A flat, acidic edge: nineteen mutants of a small binder against a HicB family protein

Some protein surfaces offer a binder a deep greasy pocket. This one offers something harder: an exposed strand edge, a few scattered oily patches, and a lot of negative charge. A binder here has to satisfy backbone that would otherwise be left bare, find enough hydrophobic contact to hold on, and answer the acids without piling up charge in the wrong place.

The target is a HicB family protein from Pseudomonadota; HicB proteins are best known as the antitoxin halves of bacterial toxin-antitoxin pairs. Every structure and every outcome described here is computed, and nothing has been tested at the bench.

Target sequence: MSDKILSYKSYSGSIEVSIEDGCLHGEILFINDLVGYEAENVRELQTAFAEAVDFYLDKCRRDGLEPDKPCSGTFNVRLTPELHRNASLAAARKGQSLNDFVKECVSDGVSATAGKDPGSTPGRGHLRPVPAKPQRSAR

The starting point is a 67-residue minibinder.

Starting binder sequence: MKRKYYRLKLYRYEDGKKVEDELLRAFLSPNRRFTDKGAEGIKRRFKRILKRRGYTDFELELVEVEQ

Here is the predicted structure of the unmutated complex.
Amino acid sequence: MSDKILSYKSYSGSIEVSIEDGCLHGEILFINDLVGYEAENVRELQTAFAEAVDFYLDKCRRDGLEPDKPCSGTFNVRLTPELHRNASLAAARKGQSLNDFVKECVSDGVSATAGKDPGSTPGRGHLRPVPAKPQRSAR
Amino acid sequence: MKRKYYRLKLYRYEDGKKVEDELLRAFLSPNRRFTDKGAEGIKRRFKRILKRRGYTDFELELVEVEQ
């Protein structure tokens, strides 16, 4: 998947090339439904994506369903008690709310992965790494 | 003219039996020029997406729906 994404009405869309089929295509990201779109060139792809979003919203309305709201900026995180305590202490040492501390960590993590698909270092490098993590449902 | 779209039905195999995955809603949104023989192309592109989402050993059926 390209690191470029399409955007329309707060939805994001992927960009992929099908050399075999001679087209561009993608899907609306971060929703439960799979809604695809296709186009022959980049200009048309943006239009196709926008139409796919409008189609999705209309389909949900007609079906009596609430559309998913991807990436609202608010989400719940389940941390281990130890990590929760340590994050709270770290925020306090920096004079930040826990919310601001987490936001900063996420921002730094996003920046660290933006230039590369990392197989390596988690790399924030100032406090405890995430614990050795079992697969939790809160993924 | 009214635009048509495709709904995709996904089938998985459980103990050798073909079972429809009724929880996944999958669509190809309307495309003003897409009214021809593209069914295999559509399936090919959706299979690629579904494999990336972690699906294995599945089949797709396209159902044409009038918008």
């Amino acid at each position: 998947m390209s690191d470029k994404i399409l955007s329309y009405k707060s939805y994001s869309g992927s960009i992929e090339v099908s050399i075999e089929d001679g087209c561009l295509h993608g899907e609306i990201l971060f929703i439960n439904d799979l809604v695809g779109y296709e186009a022959e060139n980049v200009r048309e792809l943006q239009t196709a994506f926008a139409e796919a979003v409008d189609f999705y919203l209309d389909k949900c309305r007609r079906d009596g369903l609430e559309p998913d709201k991807p990436c609202s900026g608010t989400f719940n995180v389940r941390l281990t008690p130890e990590l929760h305590r340590n994050a709270s202490l770290a925020a306090a040492r920096k004079g930040q709310s826990l919310n601001d501390f987490v936001k900063e960590c996420v921002s730094d993590g996003v920046s660290a992965t933006a230039g590369k698909d990392p197989g390596s270092t988690p790399g924030r490098g100032h406090l405890r790494p995430v614990p050795a993590k079992p697969q939790r449902s809160a993924r | 003219m009214k635009r048509k779209y495709y709904r995709l039905k996904l089938y998985r195999y459980e103990d050798g039996k073909k079972v429809e995955d009724e929880l996944l809603r999958a669509f190809l949104s309307p495309n003003r020029r897409f009214t021809d023989k593209g069914a295999e192309g559509i399936k090919r592109r959706f299979k690629r997406i579904l494999k990336r989402r972690g699906y294995t050993d599945f089949e797709l059926e396209l159902v044409e729906v009038e918008q």

In the starting model, the binder lays a strand along the target's L34 to G36 stretch. The binder's R25 and F27 form backbone H-bonds there, and S29 continues the pattern just beyond the strand. Binder residues Y5, F27, S29 and P30 gather around the target's F55. On the other side, a binder helix brings R44, R45, R52 and R53 to the target's acids E16, E20, D21 and E27, while I49 and L50 sit among them against L34. In what follows, "the template" is the best design so far, and each mutant is compared with it.

Problem: L24 sits in the loop just before the binder's strand, only grazing the target's N32 and L34. Does L24V, which trims the side chain slightly, matter at such a light contact?

Solution: It does, and by a lot: the mutant is predicted to impair binding severely, so the template stays. V24 grazes the same two residues, but the binder settles differently. Y5 loses F55 and K59, and L28 loses Y37. A likely reason is that the smaller side chain supports the start of the strand less well.

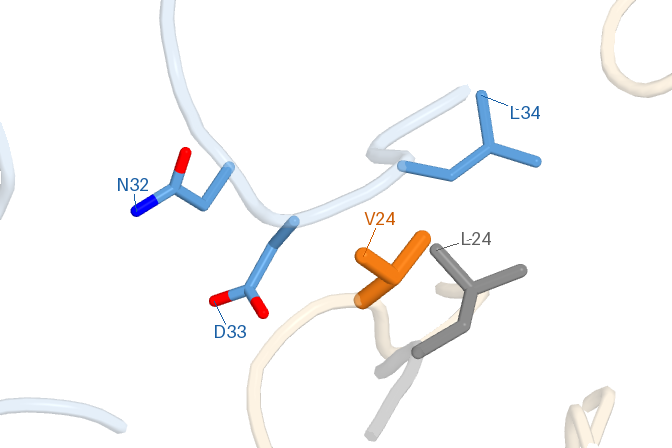
Close-up of L24V, with the old side chain in gray, the new one in orange and the target's N32, D33 and L34 in blue. In every panel, a dashed line is a polar contact in that particular model; some don't hold up in repeat predictions, and the text doesn't count them.

Problem: Y5, on the binder's first strand, packs on the target's F55 and K59. R52, on the helix, forms salt bridges with E16 and E27. What happens with Y5D/R52K?

Solution: The pair is predicted to impair binding and is dropped. D5 has no steady contact with the target, and K52 keeps E16 but not E27. The pose also shifts, with R25 trading D63 for D68 and F27 losing its backbone H-bond with G36. A small charged side chain is probably a poor stand-in for an aromatic one beside F55, though the two swaps can't be separated here.

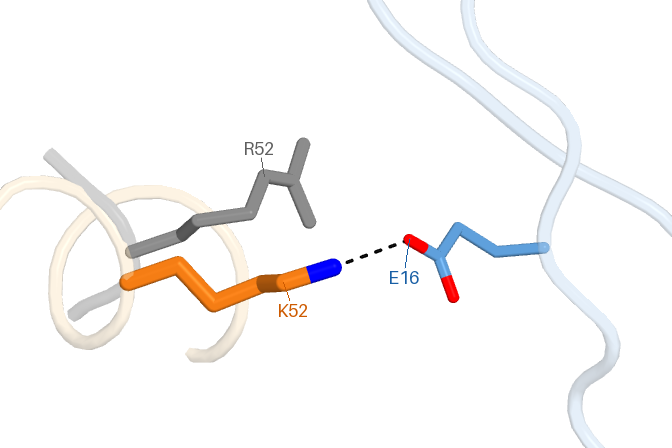
Close-up of R52K beside the target's E16, with the old binder laid onto the new pose.

Problem: N31, in the loop after the strand, only brushes the target's E38. R45, on the helix, packs on S18, D21, C23 and H25 and forms salt bridges with D21 and E38. Can N31F/R45Y exchange polarity and charge for aromatic contact?

Solution: This mutant is predicted to impair binding badly, and the template is unchanged. Both new rings do find partners: F31 packs on G36, Y37 and E38, and Y45 on E16, H25 and G26. But L28 gives up Y37 and E38 as the pose moves, and both of R45's salt bridges disappear. Uncharged tyrosine can't replace those, which may be part of the cost.

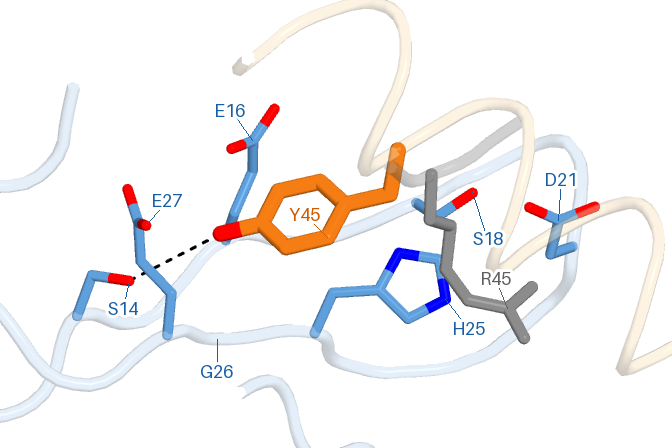
Close-up of R45Y near the target's S14, E16, S18, D21, H25, G26 and E27.

Problem: I49 lies on the binder's helix between the arginines, packing on the target's E27 and L34. What does I49Y do, with a larger side chain that is both aromatic and polar?

Solution: The mutant is predicted to improve binding, and Y49 is carried forward into the template. It keeps E27 and L34, adds packing on H25 and G26, and its side chain H-bonds to H25 and to the backbone of G26. The only listed loss is R45's packing on S18. Tyrosine probably suits this spot because it can cover more surface and satisfy polar groups at once.

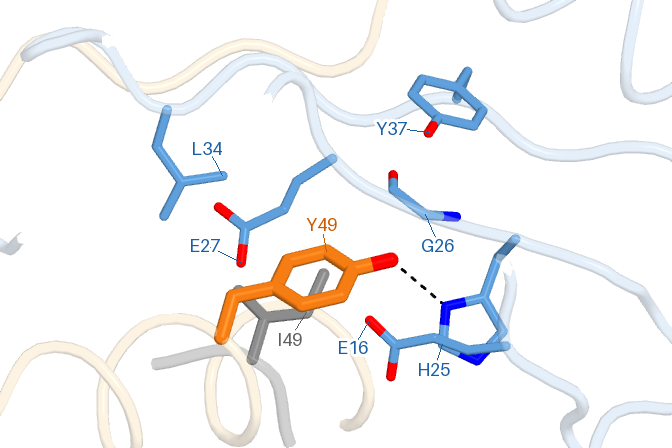
Close-up of I49Y with the target's E16, H25, G26, E27, L34 and Y37.

Problem: Y55 sits in the loop after the binder's helix, with no steady target contact. Is a residue that touches nothing free to change, as in Y55P?

Solution: Apparently not: the mutant is predicted to impair binding by a wide margin, and Y55 stays. P55 touches nothing either. R53 gains an H-bond to the backbone of I31, while R25 loses its packing on L65. These small changes don't account for so large a drop. Proline is unusually rigid, so the trouble may lie within the binder itself.

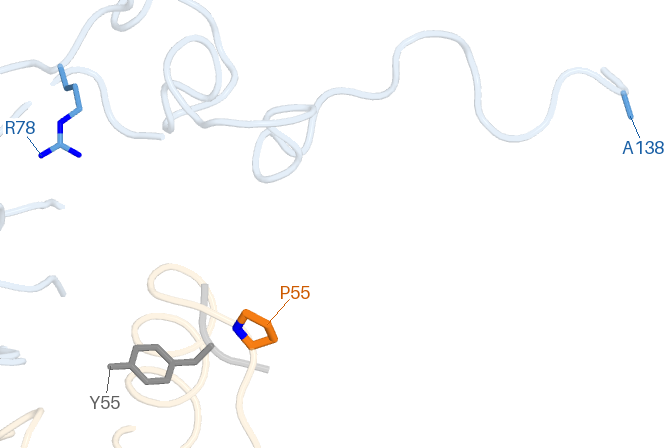
Close-up of Y55P, with the target's R78 and A138 drawn.

Problem: L28, on the edge strand, packs on the target's G36, Y37 and E38. Will L28N, similar in size but polar, hold the same place?

Solution: No. Binding is predicted to be far weaker, and the template keeps L28. N28 scarcely meets G36 and loses Y37 and E38, the pose shifts, and S29 comes away from F55. Asparagine likely offers too little greasy surface for this position.

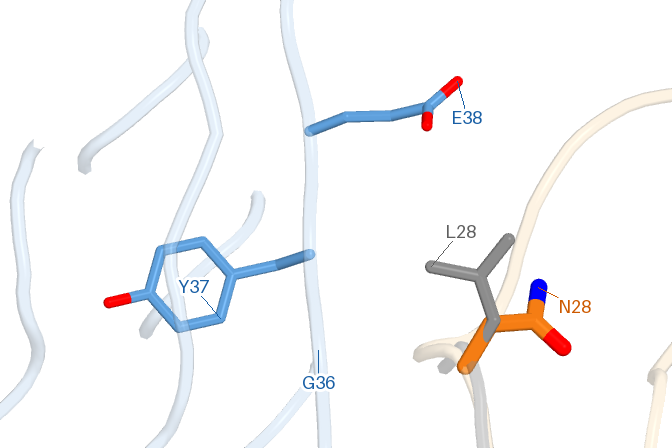
Close-up of L28N with the target's G36, Y37 and E38.

Problem: R44, on the helix, packs on the target's E20 and forms salt bridges with E20 and D21. R44K keeps the positive charge. Is charge alone enough?

Solution: Not by this prediction, which has the swap impairing binding heavily; R44 is retained. K44 holds its salt bridge with E20 but loses D21. Elsewhere, R32 picks up E38, while R25 loses D63 and L28 loses G36 and Y37. Arginine's broader charged group is probably better at serving two neighboring acids.

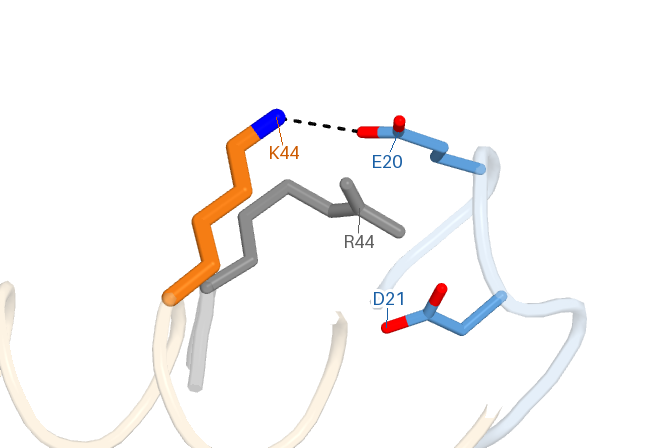
Close-up of R44K facing the target's E20 and D21.

Problem: Y5 packs on the target's F55 and K59. Y5M keeps a sizeable hydrophobic side chain but removes the ring. Does the ring matter?

Solution: It seems to, since the mutant is predicted to impair binding strongly, and the template doesn't change. M5 still packs on F55 but no longer on K59. L28 also loses G36 and Y37, and S29 loses its side-chain H-bond to the backbone of G36. An aromatic face may simply suit F55 and K59 better than a flexible chain.

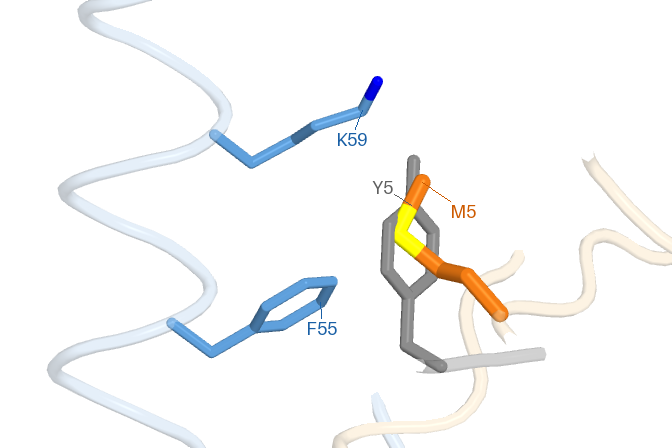
Close-up of Y5M with the target's F55 and K59.

Problem: Y5V/R32D shrinks the residue beside F55 and K59, and reverses the charge of R32, a loop residue with a salt bridge to the target's E51. Can a new acid find a better partner?

Solution: It does find one, as D32 forms a salt bridge with K59. Even so, the mutant is predicted to impair binding, and neither swap is kept. V5 has no steady contact, P30 leaves F55, and S29's side-chain H-bond moves from the backbone of G36 to that of A52. Valine is probably too small to reach what tyrosine covers, but the share of each swap is unknown.

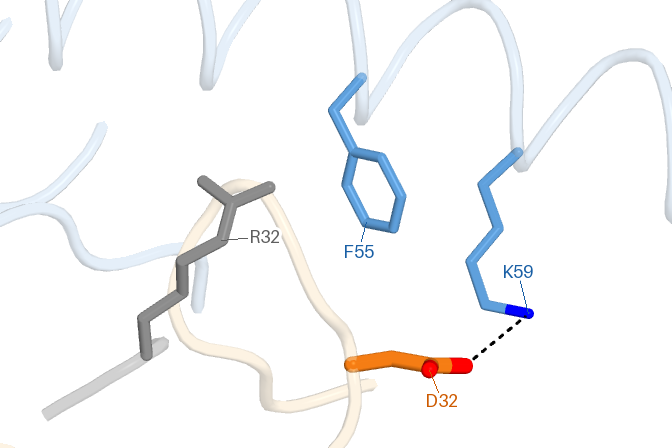
Close-up of R32D near the target's F55 and K59, with the old binder laid onto the new pose.

Problem: R25 packs on the target's D33 and L65 and forms salt bridges with D33 and D63, although K59's like charge is close by. S29 H-bonds to G36 through both backbone and side chain, and packs on A52 and F55. What does R25T/S29Y do to this stretch?

Solution: Together the swaps are predicted to impair binding, so the template stands. T25 hardly touches L34, and its salt bridges are gone. Y29 packs on E38 instead of A52 and F55, without the H-bonds to G36. L28, P30 and R45 each lose a contact as well. The lost charge pairing and the bulk at position 29 may both contribute.

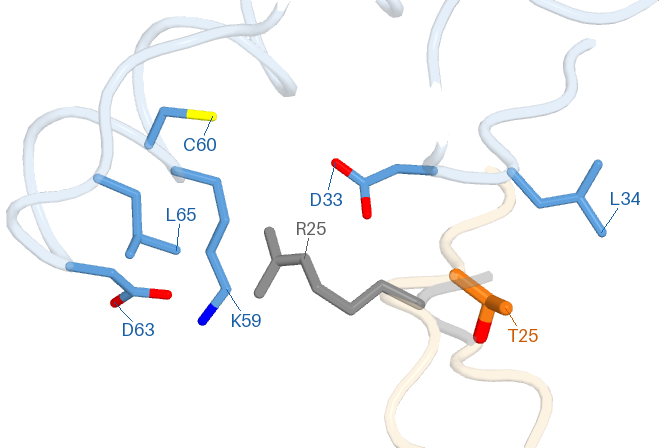
Close-up of R25T with the target's D33, L34, K59, C60, D63 and L65.

Problem: F27, on the edge strand, packs on the target's F55 and K59 and makes backbone H-bonds with L34 and G36. R33, in the following loop, has salt bridges with E40 and E44. Does F27H/R33H, with a smaller, more polar ring in both places, keep the grip?

Solution: It is predicted to impair binding greatly and goes no further. H27 keeps the backbone H-bonds, F55 and K59, and even adds D33 and V35. H33, however, has no steady contact, and the pose shift costs R25 its D63 salt bridge and L28 its packing on G36 and Y37. Histidine's greater polarity may suit the F55 patch less well, but the loss of R33's charge is tangled up in the result.

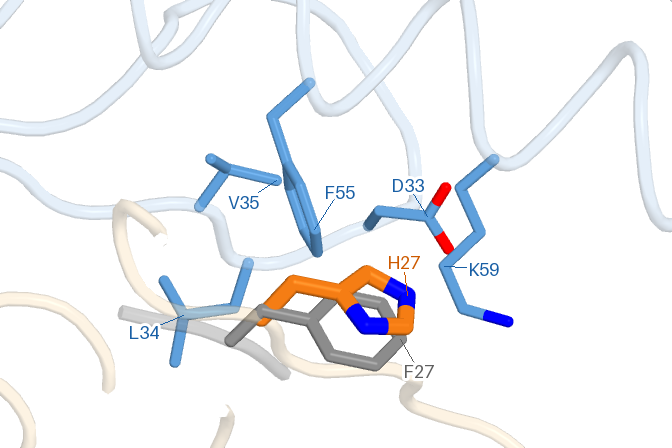
Close-up of F27H with the target's D33, L34, V35, F55 and K59.

Problem: M1 is the binder's first residue and has no steady target contact. R44 is the helix arginine that answers the target's E20 and D21. What follows from M1A/R44S?

Solution: Binding is predicted to be severely impaired, and the template remains. The model doesn't settle on a reliable arrangement for this mutant, so no new contacts can be read from it. Serine is short and uncharged, so it can't form arginine's salt bridges, which makes R44S the likelier culprit without proving it.

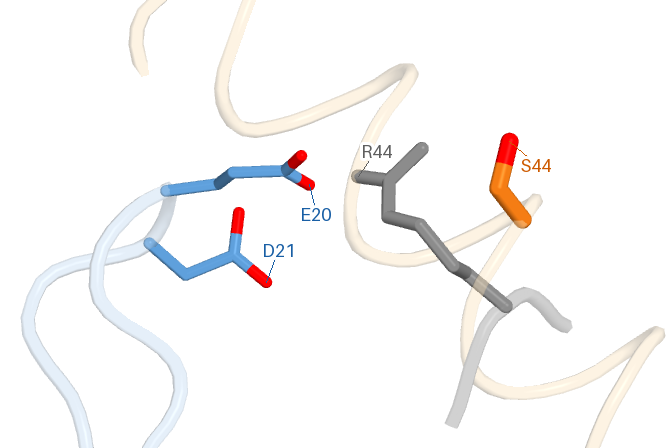
Close-up of R44S near the target's E20 and D21.

Problem: Y5M/L23V changes the tyrosine at F55 and K59 together with L23, a loop residue with no steady target contact. Does a change at L23 alter the picture for methionine at position 5?

Solution: The pair is predicted to impair binding by a large margin, as Y5M does alone, and it is set aside. M5 reaches F55 but not K59, V23 touches nothing, and S29 loses its packing on F55. Methionine's lack of a ring again fits the result, while any effect of L23V can't be made out.

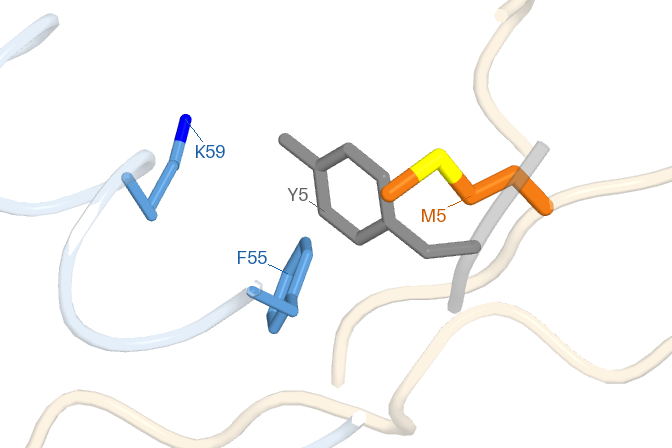
Close-up of Y5M, from the Y5M/L23V mutant, with the target's F55 and K59.

Problem: A26 lies on the edge strand between R25 and F27, barely meeting the target's L34. What does removing its one methyl group do, as in A26G?

Solution: The swap is predicted to impair binding, and A26 is kept. G26 grazes L34 just as alanine does, and no other contact change stands out, so the interface doesn't explain the result. Glycine is more flexible, which may make the strand less steady.

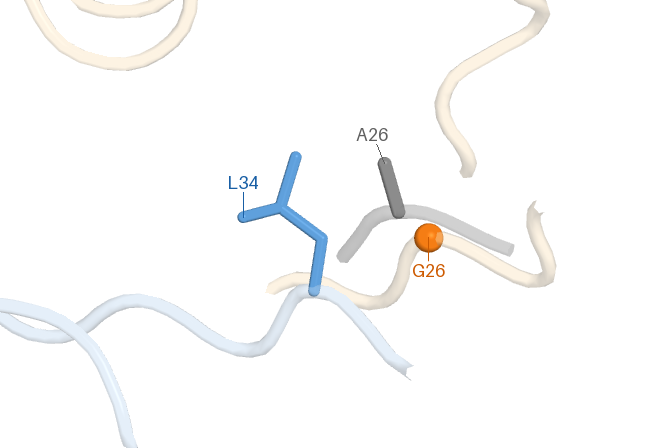
Close-up of A26G with the target's L34.

Problem: L23 has no steady target contact, and F34, further along the loop, only skims the target's E38. L23D/F34K replaces both greasy side chains with charged ones. Is that a waste of hydrophobic surface?

Solution: No, the pair is predicted to improve binding, and both swaps join the template. Neither D23 nor K34 makes a steady contact; the one listed gain is R33 packing on E38. The contacts therefore say little about the cause. Charged side chains generally tolerate exposure to water better than greasy ones, which may help, but how the benefit divides between the two is unknown.

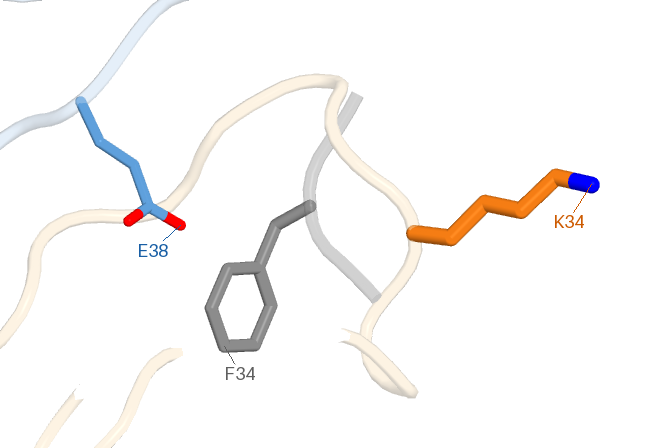
Close-up of F34K near the target's E38.

Problem: L24I/L28Y reshapes the loop residue before the strand, which has no steady contact in the current template, and gives L28, which packs on G36, Y37 and E38, a polar aromatic replacement. Can tyrosine do better here?

Solution: The mutant is predicted to impair binding, and the template holds. On paper there are gains: I24 packs on L34, and Y28 H-bonds to E38. Against them, Y28 loses Y37, R33 loses E38, and Y49 loses L34. Tyrosine's extra bulk may disturb its neighbors, though L24I could also be involved.

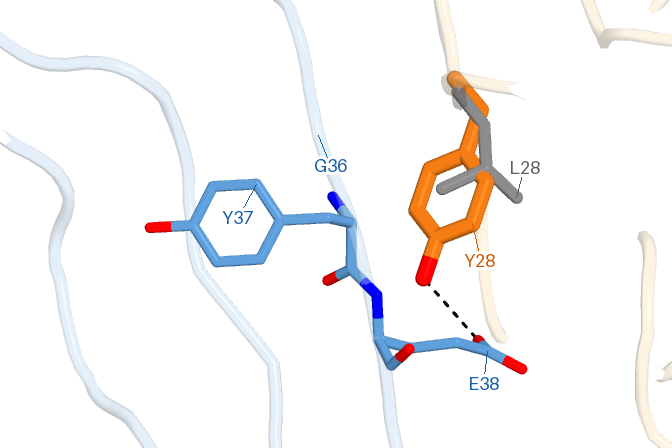
Close-up of L28Y with the target's G36, Y37 and E38.

Problem: F27T/S29V alters two neighbors on the strand edge. F27 packs on the target's F55 and K59; S29 packs on A52 and F55, with a side-chain H-bond to the backbone of G36. Are the backbone H-bonds enough to hold this region?

Solution: They survive at both positions, yet the mutant is predicted to impair binding sharply and isn't adopted. T27 keeps F55 but loses K59. V29 keeps A52 and F55 but can't make the side-chain H-bond, and P30 leaves F55. The smaller, ring-free T27 and the nonpolar V29 are both plausible causes.

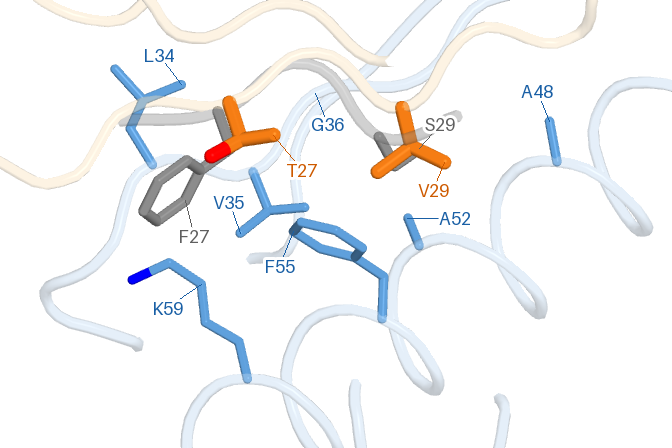
Close-up of F27T/S29V with the target's L34, V35, G36, A48, A52, F55 and K59.

Problem: L24I/A26V puts branched side chains at two positions near the target's L34. L24 has no steady contact in the template, and A26 only skims L34. Does more bulk fill the space usefully?

Solution: V26 does pack on L34, and I24 grazes N32 and L34. Yet the mutant is predicted to impair binding drastically, and the template is untouched. The pose shifts, Y5 loses F55, and R25 swaps D63 for D68. Extra bulk so near the target may push the strand out of place, but the pair doesn't show which swap is to blame.

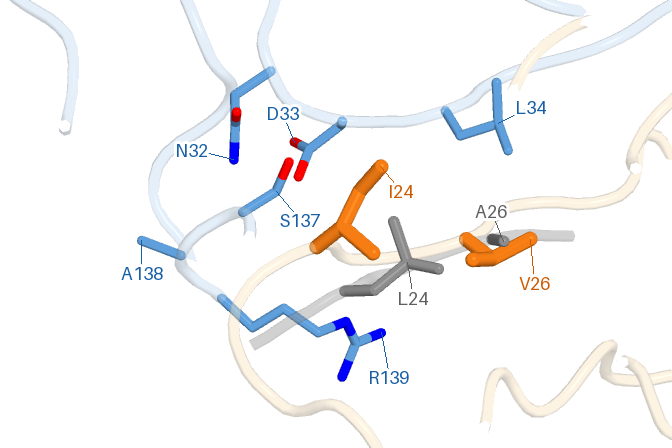
Close-up of L24I/A26V with the target's N32, D33, L34, S137, A138 and R139, and the old binder laid onto the new pose.

Problem: R3A/L28Y removes a charged loop side chain that has no steady target contact, and again puts tyrosine where L28 packs on G36, Y37 and E38. Does Y28 fare better in this company?

Solution: It doesn't: the mutant is predicted to impair binding strongly, and neither swap is kept. This Y28 packs on all three of L28's partners and H-bonds to E38, yet R25 loses its D63 salt bridge and R33 its packing on E38. Tyrosine's bulk may again be upsetting its neighbors, with R3A's part unresolved.

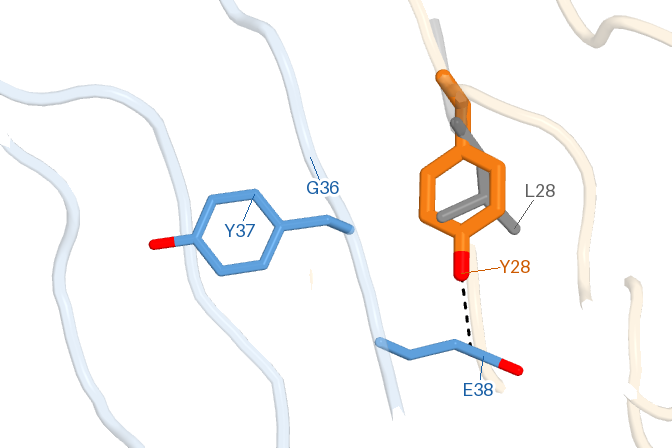
Close-up of L28Y, from the R3A/L28Y mutant, with the target's G36, Y37 and E38.

The best design overall is therefore the starting binder with I49Y/L23D/F34K, predicted to bind better than the original.

Final binder sequence: MKRKYYRLKLYRYEDGKKVEDEDLRAFLSPNRRKTDKGAEGIKRRFKRYLKRRGYTDFELELVEVEQ

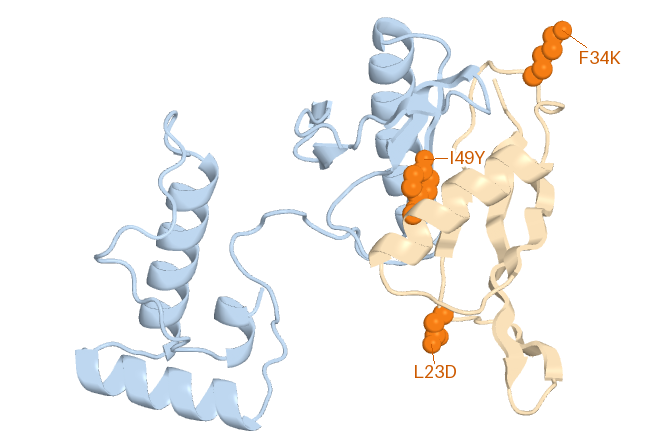
The whole final complex, with the target in pale blue, the binder in pale orange and the side chains that differ from the start as orange spheres.

What does this target want from a binder? First, the predictions favor a well-seated strand along L34 to G36. Binder position 28 does best with leucine: asparagine alone is far worse, and tyrosine loses in both pairs that include it, despite its added H-bond. Alanine is favored at position 26, where glycine alone does worse and valine fails in a pair. Leucine is favored at 24, since even valine is costly, although isoleucine was only seen alongside other swaps.

Around the target's F55 and K59, the predictions favor aromatic side chains. Tyrosine at position 5 is the clearest case, because methionine alone is far worse, and aspartate and valine also lose in pairs. Phenylalanine at 27 and serine at 29 look worth keeping, but their replacements always came with a partner swap.

Facing E20 and D21, arginine at position 44 is strongly favored, and lysine's matching charge isn't enough. Arginines at 25 and 45 also make salt bridges with target acids, and mutants that lose them do worse, though never in isolation. At position 49, between the helix arginines, tyrosine is favored for its combined reach to H25, G26, E27 and L34.

Finally, a lack of contact doesn't make a position free. Proline at 55 is predicted to be very costly, while charged residues at 23 and 34 help as a pair. What the predictions advise against is trimming the aromatics near F55, weakening the arginine at 44, and counting a new contact as a gain before checking what its neighbors lose.